A tryptophan, with its broad aromatic ring, sits among the helices that form this site on a HEPN domain-containing protein from Cyanophyceae. The binder is a nanobody. All structures and changes in binding described here come from computation, not measurement.

Target sequence: MNKEQHNLLEKASQSLNAAEYLFKGGYNDFAVARAYYTMFYLASAILATEDLRFSKHSAVISFFGKEIIKTGKVPLKFHQYLKKSHDLRNLGDYGMPDAISCEETQTQITNAWEFLKFTQDYLGLNNTE

Starting nanobody: QVQLQESGGGLVQPGGSLRLSCAASGSISSLLYVGWYRQAPGKQRELVAAIFRLGITNYADSVKGRFTISRDNAKNTVYLQMNSLKPEDTAVYYCTAMKSVFSGDYWGQGTQVTVSS

Backbone model:
């Protein structure tokens, strides 16, 4: 794992912590946004393994599906999580107040956690027990 | 750094209940999550339930509605209440924790749960 991937994982971890805090405070729209950014940083860290990096969100999502899922190294569900969370982040940013339920927000946080656990294993960080 | 000790496993009839305990050597309130994985003979280890630092929970689909994860920060202990047990729940159950995304996970030694008539 290189410095770029380390920084992305740190951002993902911090973003996930922020999502949980915002959810407990009743800020579903903000919590969903942080859950999306968790998964965005994780996808970016995985793409960096293939020496791919992008600033545009649409490029990360597209190339994650194209370059990563296609190889069979990463389960399809994580691409689906990333796409869904991106759509929900847009809804929360530009939709009506309270458009995102507590149930949906909790789902996005648990999906981000699953993605984080997978990425930790994918990058070889499960060797101390 | 973190030591985890499971207890509460055993033999139980289908439809029965068990409560697993996982005692941690340090403060569980500082861990990113604590949870339970299980491994049946010939199968890969799979997530059962996890609880985040601020209390959000995650469950495998196969146990939703039957299992409940909870914690007692004062006792540094996490519990898995297992109700309506089925033979397919037979496995070694491992407590696991994450302190940091950069450290590996910590694992207990496991406790056997056997659901059999």
């Amino acid at each position: 794992m290189n410095k770029e991937q380390h920084n992305l994982l740190e951002k993902a971890s911090q973003s996930l912590n922020a999502a949980e805090y915002l959810f407990k405070g009743g800020y579903n729209d903000f919590a969903v946004a942080r859950a999306y950014y968790t998964m965005f940083y994780l996808a970016s860290a995985i793409l960096a393994t293939e020496d791919l990096r992008f600033s545009k969100h649409s490029a990360v999502i597209s190339f994650f599906g194209k370059e990563i899922i296609k190889t069979g190294k990463v389960p399809l569900k994580f691409h689906q999580y990333l796409k869904k969370s991106h759509d929900l982040r847009n809804l929360g940013d530009y939709g009506m107040p309270d458009a995102i339920s507590c149930e949906e927000t909790q789902t996005q946080i648990t999906n981000a956690w699953e993605f984080l656990k997978f990425t930790q294993d994918y990058l070889g960080l499960n060797n101390t027990e | 750094q973190v030591q985890l000790q499971e207890s509460g496993g055993g033999l139980v009839q289908p439809g029965g209940s068990l409560r697993l305990s996982c005692a941690a050597s340090g403060s569980i309130s500082s861990l990113l999550y604590v949870g339970w994985y299980r491994q049946a003979p010939g199968k890969q280890r799979e997530l059962v339930a996890a609880i985040f630092r601020l209390g959000i929970t995650n469950y495998a689909d196969s146990v939703k509605g039957r299992f409940t994860i909870s914690r007692d920060n004062a006792k540094n202990t996490v519990y898995l209440q297992m109700n309506s047990l089925k033979p397919e729940d037979t496995a070694v159950y491992y407590c696991t924790a994450m302190k940091s995304v950069f450290s590996g996970d910590y694992w207990g030694q496991g406790t056997q749960v056997t659901v059999s008539s």

Numbering runs sequentially along each chain, without an antibody scheme. The tryptophan is the target's W113, initially contacted by the nanobody's Y33 and F52. Every mutation is in the nanobody, and each variant is built on and compared with the incumbent, the best design so far.

## Variant 1

In CDR3, S103 hydrogen-bonds through the backbone to the target's Q120. What does S103->R do?

Prediction: The mutation is expected to help and is carried forward. Arginine keeps that bond, and the nanobody's M98 gains contact with the target's W113. A backbone bond can survive a side-chain swap, so the benefit may be indirect.

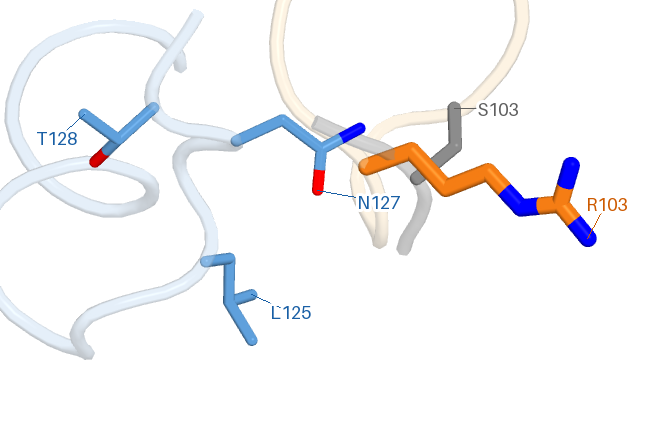
S103->R near the target's L125, N127 and T128, with the old side chain gray, the new one orange and target residues blue. Throughout, dashed lines are the polar contacts of just the one model drawn; the description keeps to bonds found in a majority of the models.

## Variant 2

CDR3's F102 rests against the target's M1, H6, L9 and E10, while G104 shares a backbone hydrogen bond with the target's L125. How does F102->Y/G104->Q fare?

Prediction: This is a far poorer predicted binder and is dropped. It cannot be placed reliably on the target, and the pair alone does not reveal which mutation is responsible.

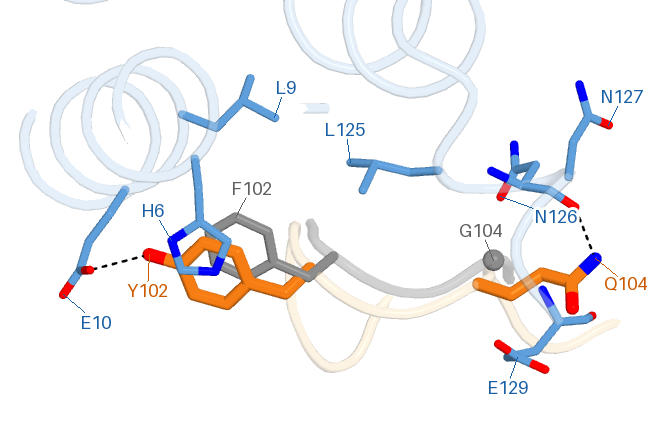
F102->Y/G104->Q with the target's H6, L9, E10, L125 and N127.

## Variant 3

What about F102->Y alone, adding a hydroxyl to the ring that meets the target's M1, H6, L9 and E10?

Prediction: It is predicted to impair binding severely, leaving no dependable pose, and is rejected. The site probably fits phenylalanine closely, with no room or hydrogen-bond partner for a hydroxyl.

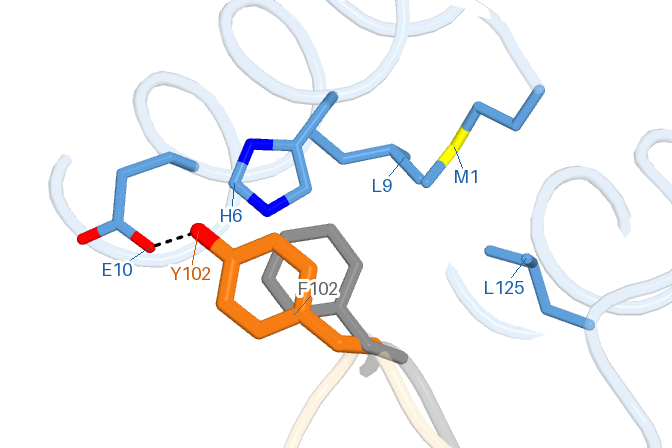
F102->Y beside the target's M1, H6, L9 and E10.

## Variant 4

M98, in CDR3, lies against the target's W113, L116 and K117. What follows from M98->H?

Prediction: A large predicted loss follows, so methionine stays. The binding mode becomes uncertain. A rigid, polar ring may suit this largely greasy surface less well than a flexible, nonpolar chain.

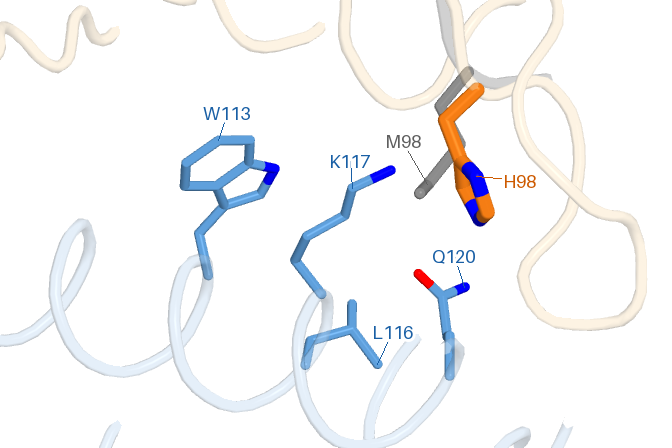
M98->H with the target's W113, L116, K117 and Q120.

## Variant 5

CDR2's N58 touches the target's T110, M98 meets its W113, L116 and K117, and G104 bonds to its L125. What is the effect of N58->D/M98->W/G104->T?

Prediction: The combination is expected to hurt and is set aside. D58 and W98 keep the old contacts, with W98 also reaching the target's Q120, but T104 loses the backbone bond. The nanobody's Y33 and F52 lose contact with the target's W113 and E20, respectively. Added bulk may displace the loops, though no mutation is isolated.

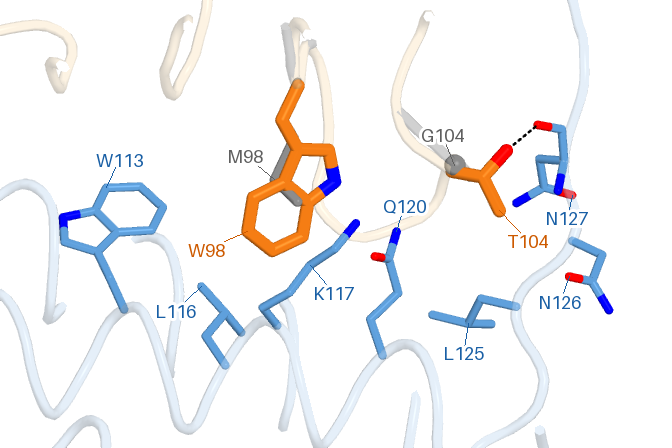
M98->W/G104->T with the target's W113, L116, K117, Q120 and L125.

## Variant 6

In CDR2, R53 now only grazes the target's N17, E20 and Y21, while I56 nestles against its E20, F23, Q106 and I109. F102 still covers the patch around the target's L9. How does R53->S/I56->L/F102->Y compare?

Prediction: Predicted binding falls sharply, and the incumbent stands. No convincing complex emerges. F102->Y does this by itself, so little is learned about the other mutations.

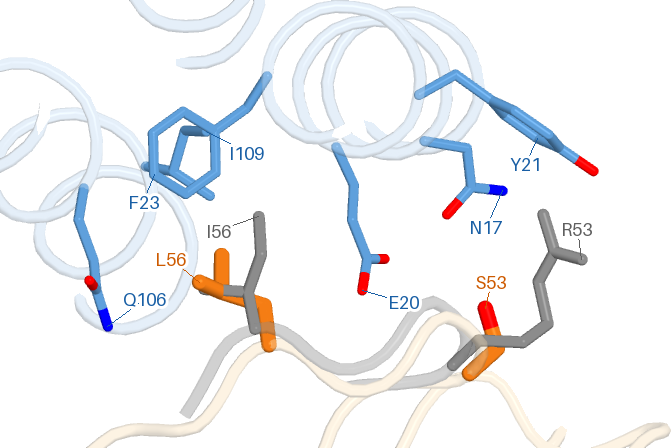
R53->S/I56->L with the target's N17, E20, F23, Q106 and I109.

## Variant 7

CDR3's V101 contacts the target's L9, S13 and L116 and makes a backbone hydrogen bond to its Q120. Next door, F102 meets the target's M1, H6, L9 and E10. What does V101->Y/F102->L bring?

Prediction: It is predicted to diminish binding greatly and is discarded. Its placement is unresolved. Tyrosine may crowd valine's niche, or leucine may fail to replace the flat ring.

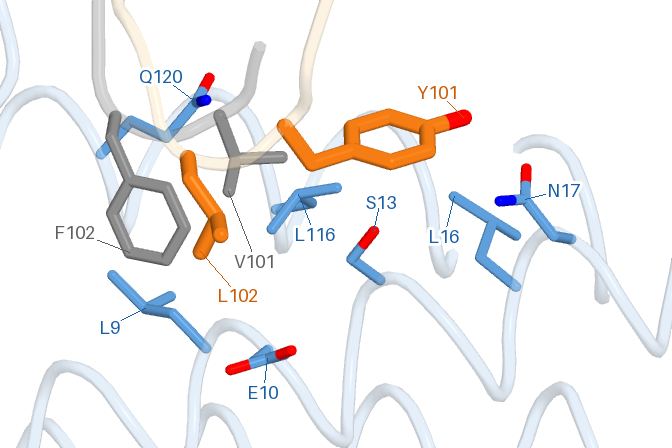
V101->Y/F102->L with the target's L9, E10, S13, L116 and Q120.

## Variant 8

R53 only brushes the target's N17, E20 and Y21. What happens with R53->M?

Prediction: The variant is a poorer predicted binder and is not kept. Methionine skims N17 and E20, while the nanobody's M98 loses contact with the target's W113 and K117. Positive charge near the acidic E20 may matter even without close contact.

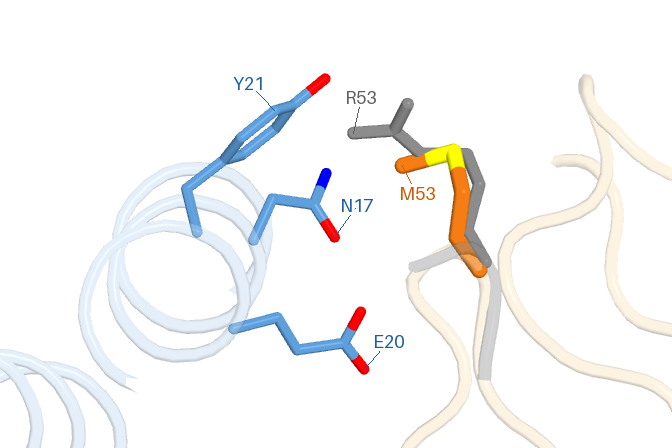
R53->M near the target's N17, E20 and Y21.

## Variant 9

G104 pairs its backbone with that of the target's L125. How does G104->D fare?

Prediction: It is expected to hurt badly, so glycine remains. No trustworthy pose is found. The loop may need glycine's small size or backbone freedom, which would also fit the predicted losses in variants carrying glutamine or threonine here.

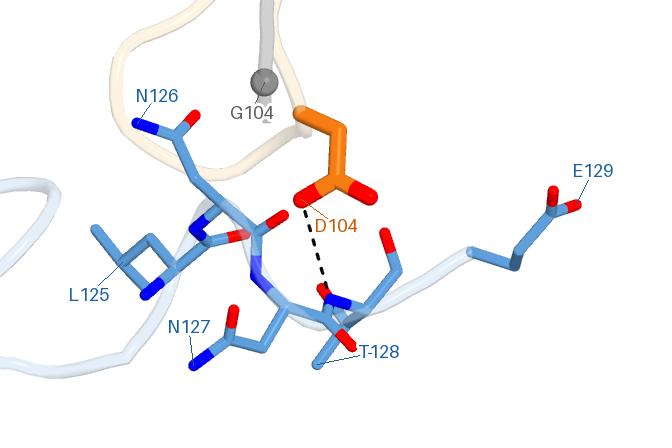
G104->D beside the target's L125, N126, N127 and E129.

## Variant 10

CDR1's Y33 touches the target's W113 and hydrogen-bonds to its K117. In CDR2, F52 meets the target's E20, I109, T110 and W113, and I56 its E20, F23, Q106 and I109. What comes of Y33->S/F52->Y/I56->L?

Prediction: The trio is predicted to improve binding and becomes the incumbent. S33 has no consistent contact, Y52 keeps T110 and W113, and L56 trades E20 for T110. The nanobody's N58 and S100 gain hydrogen bonds to the target's E114 and Q120, respectively, while F102 leaves M1. The loops may settle better, but the credit cannot be divided.

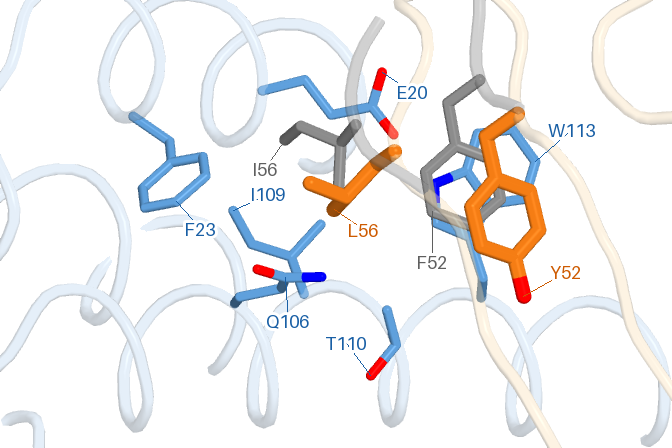
F52->Y/I56->L with the target's F23, Q106, I109, T110 and W113.

## Variant 11

CDR2's L54 leans on the target's E20 and Y21, and F102 on its H6, L9 and E10. What does L54->F/F102->P do?

Prediction: The result is a large predicted loss, and neither mutation is retained. The pose is in doubt. Proline removes the aromatic ring and constrains the backbone, a plausible cause, although L54->F is not tested separately.

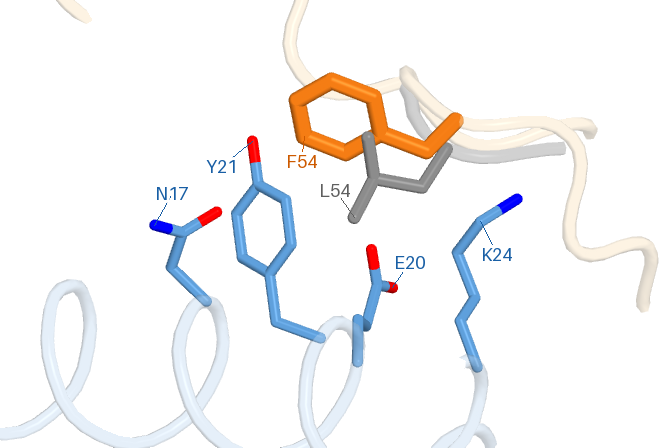
L54->F, laid onto the earlier design's pose, with the target's N17, E20, Y21 and K24.

## Variant 12

In the incumbent, R53 hydrogen-bonds to the target's N17. What is the effect of R53->K?

Prediction: Predicted binding is essentially unchanged, and arginine stays. Lysine loses that bond and just reaches the target's E20. The nanobody's L54 gains a backbone hydrogen bond to the target's K24, and F102 regains M1. Keeping the charge may matter more than keeping the N17 bond.

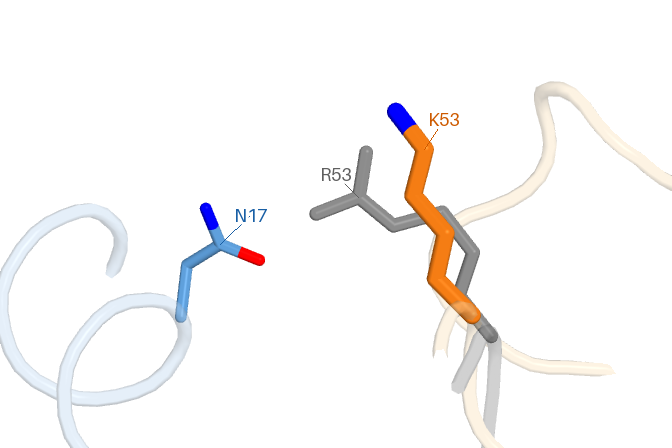
R53->K near the target's N17.

## Variant 13

Y52 sits against the target's T110 and W113. How does Y52->E compare?

Prediction: It is predicted to impair binding heavily and is abandoned. The nanobody has no reliable placement. Glutamate probably forfeits aromatic packing against W113 while bringing negative charge near the target's E20.

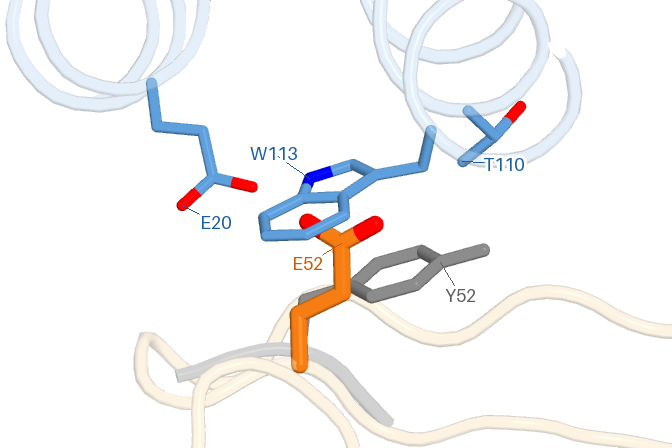
Y52->E, laid onto the earlier design's pose, with the target's E20, T110 and W113.

## Variant 14

R53 bonds to the target's N17, and CDR2's T57 lightly touches the target's Q106 and T110. The nanobody's Y106, in CDR3, has no lasting contact. What follows from R53->L/T57->R/Y106->N?

Prediction: This set is expected to hurt and is left behind. L53 merely grazes the target's N17 and E20, and the nanobody's N106 stays out of contact. R57 and L54 gain backbone hydrogen bonds to the target's Q106 and E20, respectively, but N58 loses its bond to E114. Removing the charge at 53 may contribute, as with methionine.

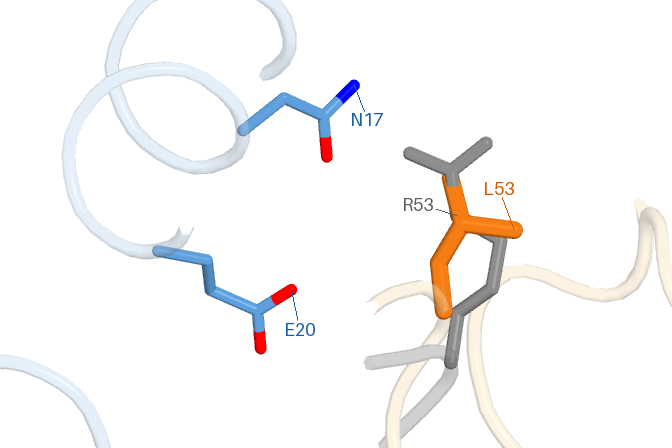
R53->L near the target's N17 and E20.

## Variant 15

CDR1's V34 makes no regular target contact, and M98 now rests only on the target's K117. What does V34->T/M98->L bring?

Prediction: The pair is predicted to boost binding and is kept. T34 remains off the interface, and L98 lightly touches the target's W113, K117 and Q120. The nanobody's S33 gains contact with W113 as L32 loses it, and the hydrogen bonds from N58 and S100 disappear. These contacts do not explain the gain.

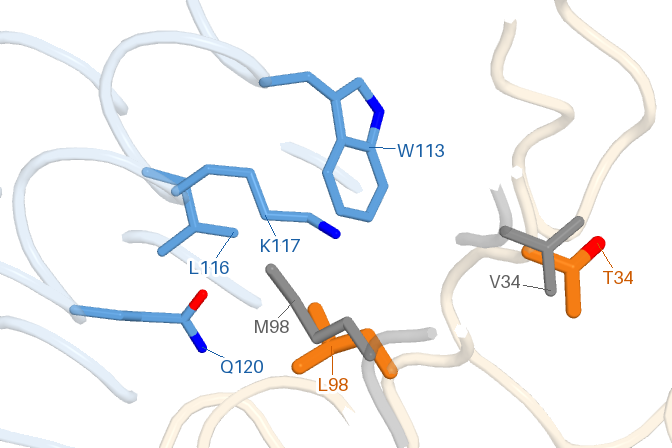
V34->T/M98->L with the target's W113, L116, K117 and Q120.

## What the target wants

The best design carries Y33->S/V34->T/F52->Y/I56->L/M98->L/S103->R. It is a far better predicted binder than the start, with moderate confidence in the modelled interface.

Final nanobody: QVQLQESGGGLVQPGGSLRLSCAASGSISSLLSTGWYRQAPGKQRELVAAIYRLGLTNYADSVKGRFTISRDNAKNTVYLQMNSLKPEDTAVYYCTALKSVFRGDYWGQGTQVTVSS

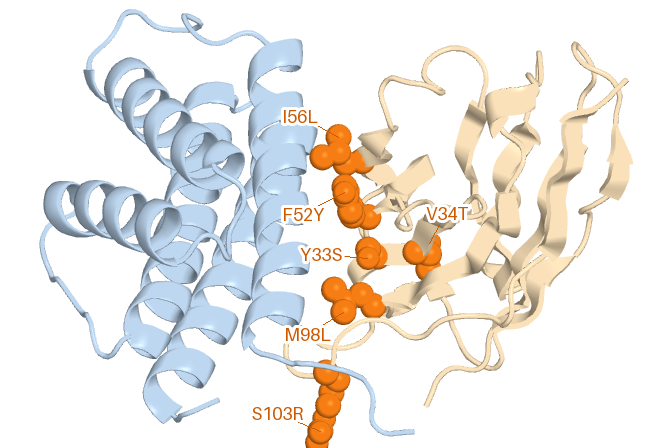
The final complex, with the target pale blue, the nanobody pale orange and side chains that differ from the start as orange spheres.

The predictions favor an aromatic ring at nanobody position 52 against the target's W113, and phenylalanine at 102 against its H6, L9 and E10. Aliphatic side chains supply further packing: L54 on the target's E20 and Y21, L56 on its F23, Q106 and I109, and V101 on its S13 and L116.

In the final model, the nanobody's S33 hydrogen-bonds to the target's K117, which also forms a salt bridge with D105. R103, G104 and D105 make backbone hydrogen bonds with the target's loop at N127. Arginine at 103, glycine at 104, a positive charge at 53 and a flexible, nonpolar chain at 98 are favored.

The predictions argue against replacing F102 or G104, putting an acid at 52, a ring at 98 or an uncharged side chain at 53. The evidence is firmest for mutations tested alone.